# Editing a nanobody against an inhibitor I9 domain-containing protein

The target was an inhibitor I9 domain-containing protein from Agaricomycetes.

Target sequence: MSTQSTACIVVFKDHATQDQIDRYAEQINGGGGAVTARYDSVLKGFAATLTASQLQSFQGDDIIQYIEPDQVITIAPPGSDVQ

Starting nanobody, numbered sequentially along the chain: QVQLVESGGGLVQAGDSLRLSCAASGRTDSIRLVAWFRQAPGKEREFVAAILWRAGIAYYADSVRGRFTISKDNAKNTVNLRMNSLKSEDTAIYYCAAAVRFPRDSGFGPDGWDYWGQGTQVTVSS

Predicted complex (target, then binder):
């Protein structure tokens, strides 16, 4: 069983209903991931940690518009200032 | 380590259009979202529009939907706000803001944004 999880932002299409979004949140929380924040005003979606299988499955779902990593892009690697 | 510079503000009549620009420089690869905020005299800074930096998907406050369009020019690392059908209540200082991670506030309030420009004044006379 994979224990690796990826922090992601999951964005739903405009026609997604709240019931549909809630079911995804329940699947995540019940399946080894965790929903960490909900967006229900400016955009429809949530921040979540997803297992690898959840991430792969959700990327194929018609109701999901966009998934991206929820990680701060860090400073350039050591030695990045090589001239 | 992101710098934002707004331009395009001015004095216009109600019903006119304006285009604001926000030029981003520095570590622009770290940006996840860019938004426009505005602050009218005596009011708090409020969300206007946002764009997902990579995907280009736009979101709007209800008060500007259908009148304002946010877009990104990838070649110039510039985010534009086209403001049509301007009203006197659109008078404000407009700020560009960038976030390096998604804001925690679902209403996209100002506290979750990492970098801010100096602002550009838009004045709409009736």
């Amino acid at each position: 069983m994979s224990t690796q999880s990826t922090a992601c932002i999951v964005v739903f299409k405009d026609h997604a209903t709240q019931d549909q979004i809630d079911r995804y949140a329940e699947q995540i929380n019940g399946g080894g991931g965790a929903v960490t924040a909900r967006y229900d005003s400016v955009l429809k979606g949530f921040a979540a940690t997803l297992t690898a299988s959840q991430l792969q499955s959700f990327q194929g779902d018609d109701i999901i518009q966009y998934i991206e990593p929820d990680q701060v892009i860090t400073i350039a690697p050591p030695g990045s200032d090589v001239q | 380590q992101v710098q934002l510079v707004e331009s395009g503000g001015g004095l216009v009549q109600a019903g006119d259009s304006l285009r604001l620009s926000c030029a981003a420089s520095g570590r622009t690869d770290s940006i996840r979202l860019v938004a426009w905020f505005r602050q009218a005299p005596g009011k708090e800074r409020e969300f206007v529009a946002a764009i997902l930096w990579r995907a280009g998907i736009a979101y709007y406050a209800d008060s500007v939907r259908g009148r304002f369009t946010i877009s990104k020019d990838n070649a110039k690392n510039t985010v534009n706000l086209r403001m049509n059908s301007l009203k006197s209540e659109d008078t404000a200082i407009y700020y560009c803001a960038a976030a390096v991670r998604f804001p925690r506030d679902s209403g996209f309030g100002p506290d979750g944004w990492d970098y801010w420009g100096q602002g550009t004044q838009v004045t709409v006379s009736s």

All structures and outcomes here were computed, and none was tested experimentally.

## Trial 1: L52I, R104E and S106D

With L52I, R104E and S106D on the binder, predicted affinity increased over the starting design. In CDR3, S106 had hydrogen-bonded to target D40. D106 bonded to the backbone of target D40 and S41 and kept a backbone pairing with V42. Binder I52, in CDR2, still lay against target Y66, while E104 made no lasting contact. Backbone bonds may have steadied the target loop, but no edit was isolated. All three entered the reference, the best design so far.

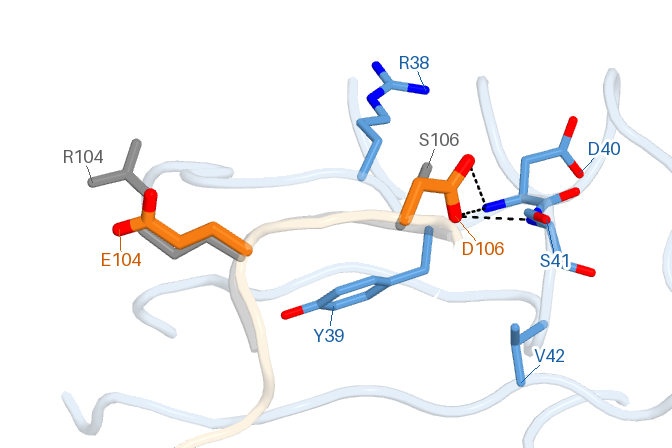
S106D and R104E near target R38 to V42, with old side chains gray, new ones orange and target residues blue. These views use one predicted model apiece and draw its polar contacts as dashes; only those that persist from model to model count as bonds in the text.

## Trial 2: I57L, F102W and F108E

The predicted effect of I57L, F102W and F108E was detrimental. Binder L57 kept its contacts, and W102 reached target L43 and D70 as well as I9 and E68. E108 gave up phenylalanine's contacts with target V42 and L43 for a hydrogen bond to S41, and the binder moved. Losing that nonpolar cover may have contributed. The reference stayed.

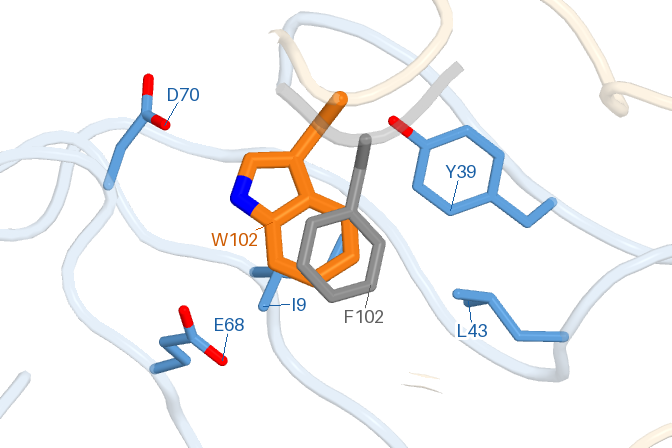
F102W with target I9, Y39, L43, E68 and D70.

## Trial 3: I57L

I57L alone had essentially no effect on predicted binding and was not kept. Both side chains rested against target Q65 and Y66, so this CDR2 position seemed indifferent to branching. That pointed to the CDR3 edits as the likelier problem in trial 2.

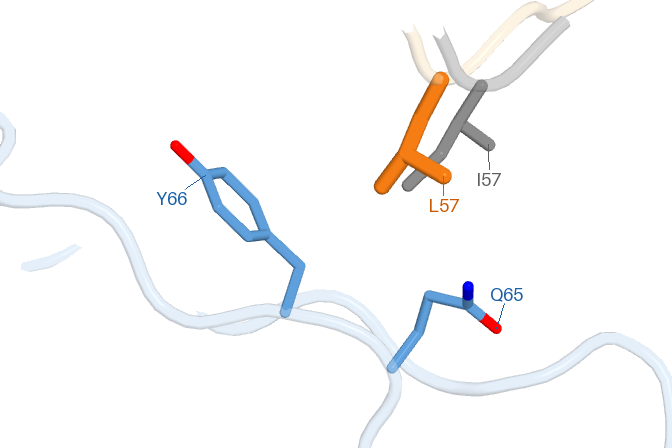
I57L beside target Q65 and Y66.

## Trial 4: D106I

With D106I, predicted affinity fell sharply, and the edit was dropped. Binder D106 had hydrogen-bonded to the backbone of target D40 and S41, which an isoleucine side chain cannot do. The variant could not be placed reliably, so its contacts were unknown, but this position probably needed a small polar residue.

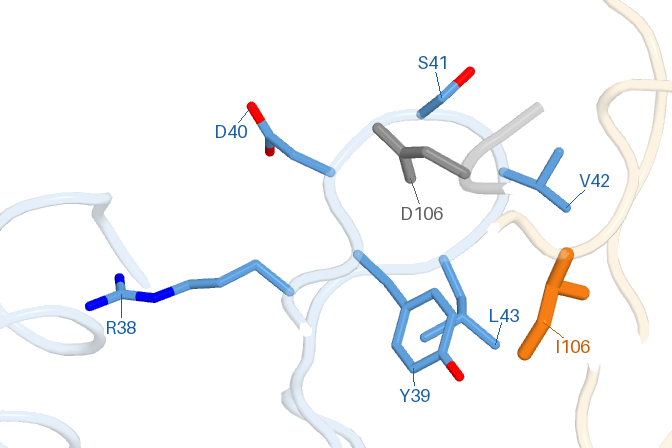
D106I laid onto the earlier design's pose, with target R38 to L43.

## Trial 5: Y59G

The predicted effect of Y59G was favorable. Tyrosine in CDR2 had leaned on target V42 and L43, which glycine only grazed. The binder resettled: its framework Y60 paired backbones with target V42, R65 bonded to the backbone of target S41, and I52 reached target I9. Although binder D106 and F108 lost some packing, removing the ring apparently allowed a better fit. This became the reference.

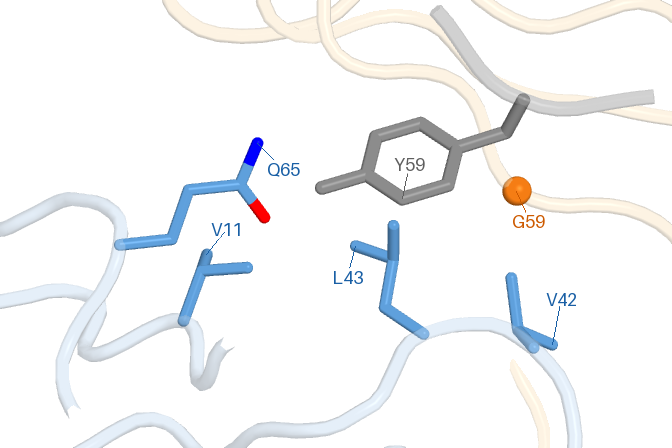
Y59G with target V11, V42, L43 and Q65.

## Trial 6: A55F

A55F was strongly unfavorable for predicted binding and was discarded. Like alanine, the new CDR2 ring touched target Y66, but binder R32 lost its salt bridge to target E68. The added bulk may have disturbed that nearby charge pair.

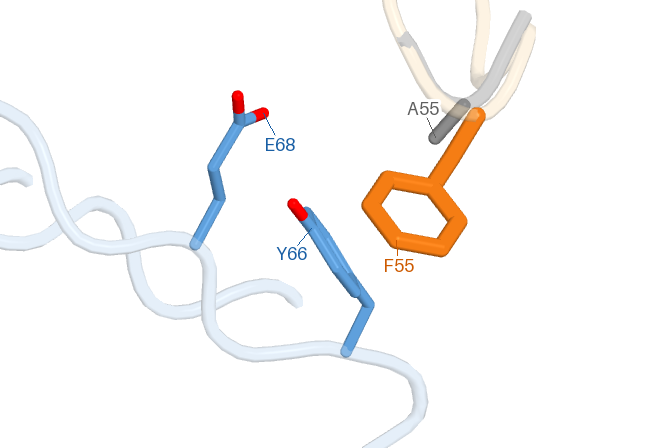
A55F near target Y66 and E68.

## Trial 7: R32Y

With R32Y, predicted affinity dropped steeply. This CDR1 arginine had formed salt bridges with target E68 and D70. Tyrosine touched D70 and bonded to the backbone of target P69, but offered no positive charge, the likely reason for the loss. Binder F102 also exchanged its contacts with both acids for target Y39 and L43. Arginine stayed.

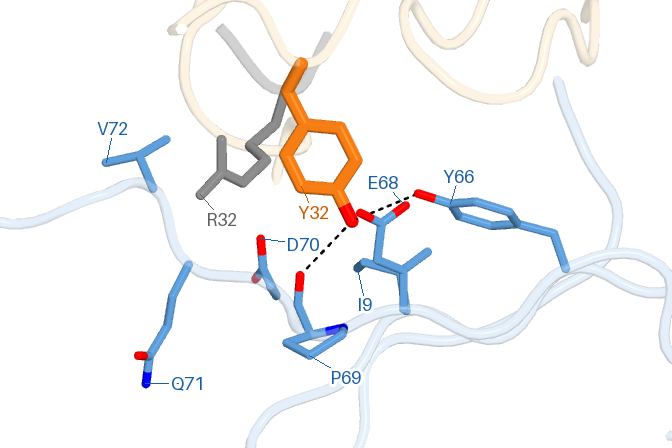
R32Y with target I9, Y66 and E68 to V72.

## Trial 8: F102K and F108L

The predicted effect of F102K and F108L was severely detrimental. Binder F102 had covered target C8, I9, E68 and D70, whereas lysine found no stable partner. The binder shifted, L108 landed on target V35 and T36 instead of Y39 and V42, and R32 lost target E68. A charge plausibly suited the nonpolar surface at I9 poorly, though the edits were not separated. Neither was kept.

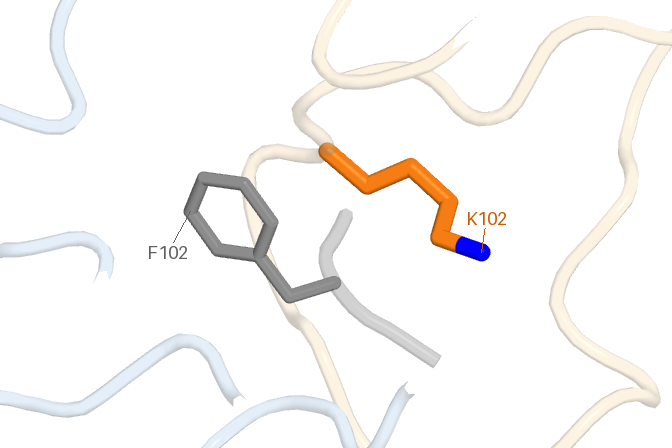
F102K, with the old binder laid onto the new pose and no target residue near enough to draw.

## Trial 9: A55S and R101K

A55S with R101K was unfavorable for predicted binding, leaving the reference unchanged. Binder S55 still met target Y66, and K101 lost arginine's faint contact with target D70. These small differences did not explain the decline.

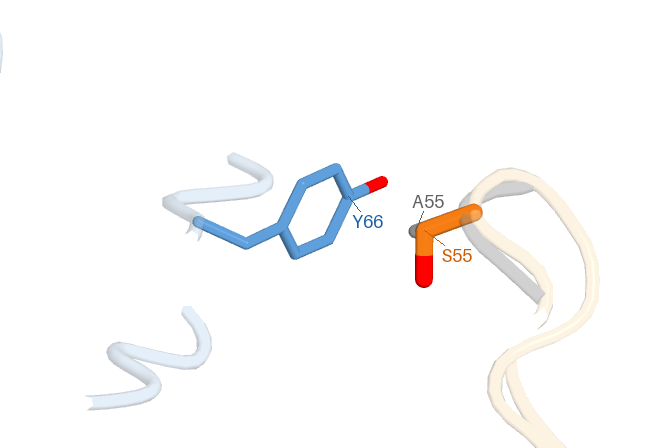
A55S beside target Y66, with the old binder laid onto the new pose.

## Trial 10: R32S and I52R

With R32S and I52R, predicted affinity decreased greatly, and no dependable binding arrangement emerged. The pair removed the binder's salt bridges to target E68 and D70 and put a charge where isoleucine had met target I9 and Y66. Either change could have been responsible, and both were discarded.

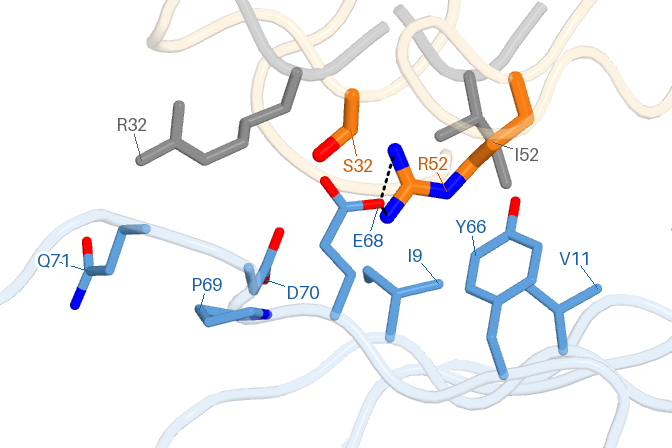
I52R and R32S with target I9, V11, Y66 and E68 to Q71.

## Trial 11: R32V

The predicted effect of R32V was detrimental, and arginine again stayed. Short, uncharged valine only brushed target E68, and binder Y60 lost its backbone pairing with target V42. The missing salt bridges probably mattered, though the contacts did not show why valine cost less than tyrosine.

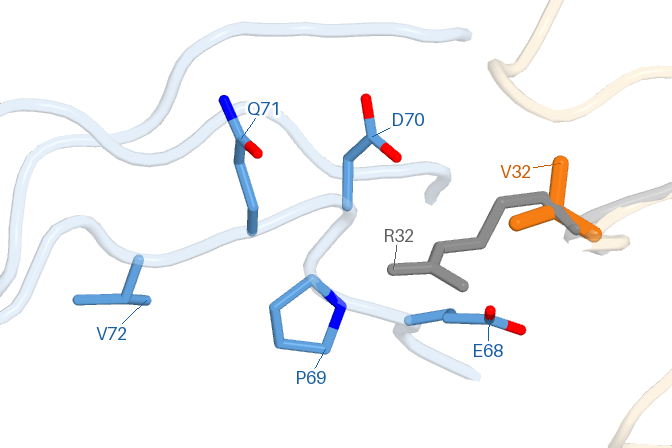
R32V beside target E68 to V72.

## Trial 12: F102L

F102L was about neutral for predicted binding and was not adopted. Leucine kept target C8 and I9, gave up E68 and D70, and gained A7 and A47. Nonpolar contact around I9 therefore seemed more important than an aromatic ring.

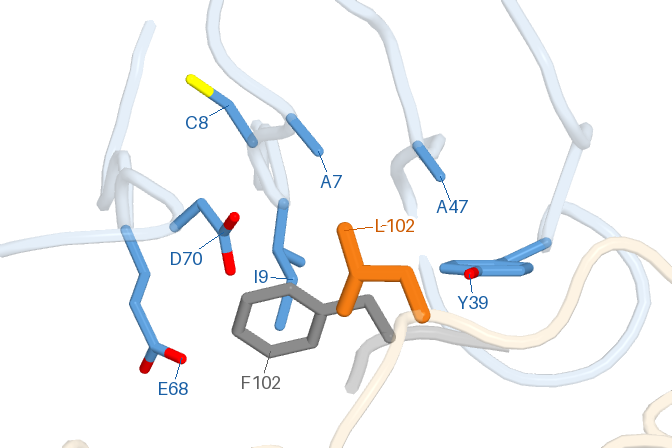
F102L with target A7, C8, I9, Y39, A47, E68 and D70.

## Trial 13: G59Y and V100T

With G59Y and V100T, predicted affinity fell far below the reference. Tyrosine returned to target V42 and L43, the binder moved, and the contacts gained by its I52, Y60 and R65 in trial 5 vanished. T100 lost valine's marginal contact with target D70. The reversal supported glycine at 59, although V100T may have added to the cost. Both were dropped.

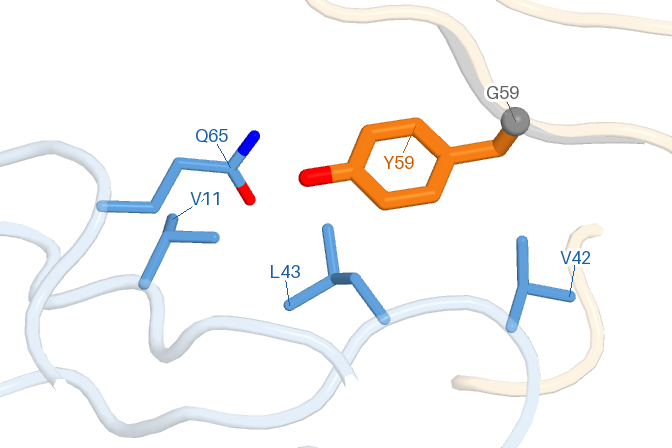
G59Y with target V11, V42, L43 and Q65, the old binder laid onto the new pose.

## Trial 14: D105I and F108L

The predicted effect of D105I and F108L was favorable, and both entered the reference. Binder I105, like aspartate, only skimmed target A37 and Y39, now also R38. L108 preserved the contacts with target Y39 and V42, and binder G107 gained a backbone pairing with target R38. That bond may explain the gain, but neither edit could be credited alone. Leucine's fit here cast more suspicion on F102K in trial 8.

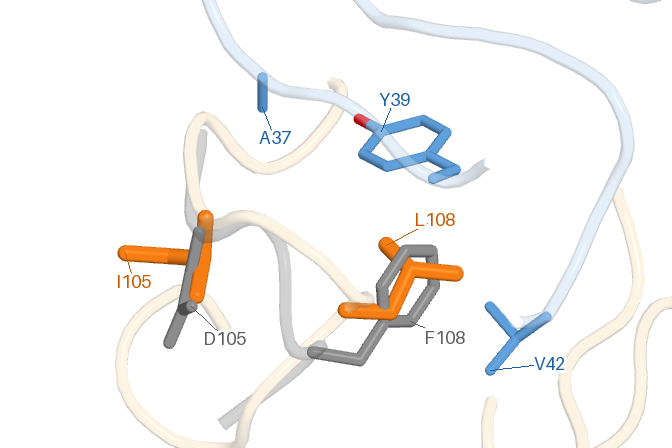
F108L and D105I with target A37, Y39 and V42.

## Trial 15: I57F

I57F was unfavorable for predicted binding and was not kept. The ring met target Q65 and Y66 just as isoleucine had, so the contacts gave no explanation. Since leucine had been tolerated, this position may prefer a medium aliphatic side chain.

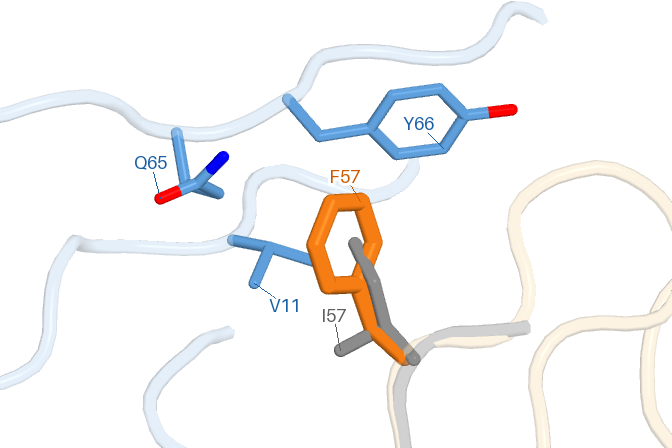
I57F with target V11, Q65 and Y66.

## Trial 16: R32Q and R101Y

With R32Q and R101Y, predicted affinity decreased markedly, and the reference stood. Binder Q32 offered one neutral hydrogen bond to target D70 in place of salt bridges to E68 and D70, while Y101 had no consistent partner. This fitted a need for charge at 32, though R101Y may have shared the cost.

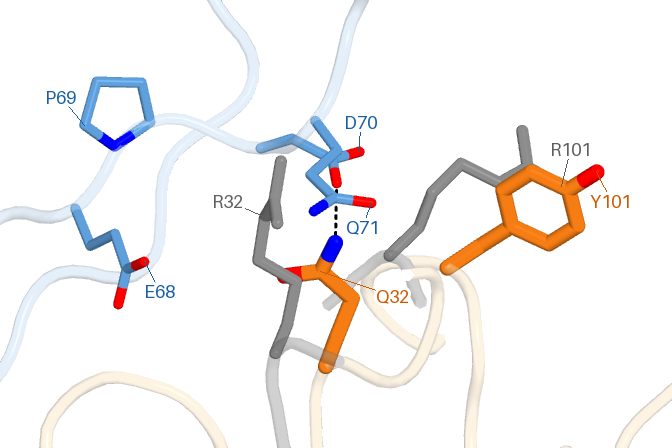
R32Q and R101Y near target E68 to Q71.

## Trial 17: A58L

The predicted effect of A58L was strongly detrimental, and alanine stayed. This CDR2 residue had scarcely reached target L43, whereas leucine pressed against both I9 and L43. Crowding was possible, but the added contacts did not themselves explain the loss.

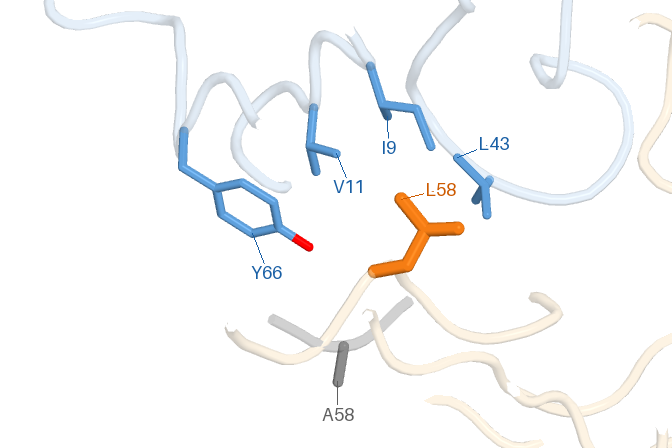
A58L with target I9, V11, L43 and Y66, the old binder laid onto the new pose.

## The final design

The best design came from trial 14 and carried L52I, Y59G, R104E, D105I, S106D and F108L. Its predicted binding was far better than the starting design's, with a confidently modelled interface.

Final sequence: QVQLVESGGGLVQAGDSLRLSCAASGRTDSIRLVAWFRQAPGKEREFVAAIIWRAGIAGYADSVRGRFTISKDNAKNTVNLRMNSLKSEDTAIYYCAAAVRFPEIDGLGPDGWDYWGQGTQVTVSS

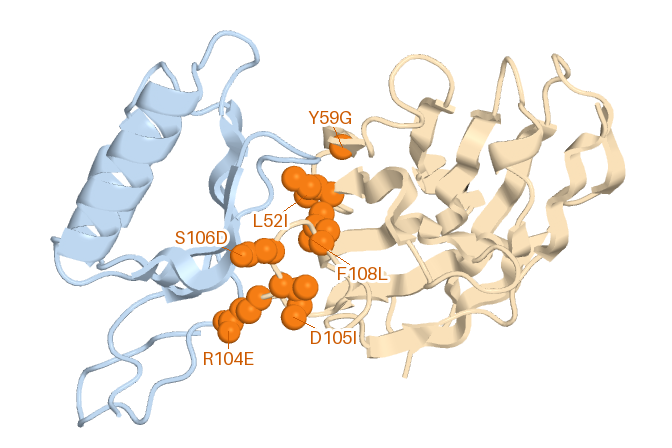
The whole final complex, with the target pale blue, the binder pale orange and side chains that differ from the start as orange spheres.

## What this target wants from a binder

The predictions favor arginine at binder position 32, facing target E68 and D70. Every variant lacking it fared worse.

They also favor nonpolar cover from the binder: phenylalanine or leucine at 102 over target C8 and I9, isoleucine at 52 against I9 and Y66, isoleucine or leucine at 57 against Q65 and Y66, and leucine or phenylalanine at 108 over Y39 and V42.

Backbone hydrogen bonds held the target stretch from R38 to V42. In the final model, binder Y60 paired with V42, P103 bonded to Y39, and D106 and G107 bonded to R38. A small polar residue at 106 and glycine at 59 appeared to support this arrangement.

The predictions argue against bulk at binder positions 55, 58 and 59, phenylalanine at 57 and isoleucine at 106. Charges at 52, 102 and 108 also look risky, although each was tried only alongside other edits.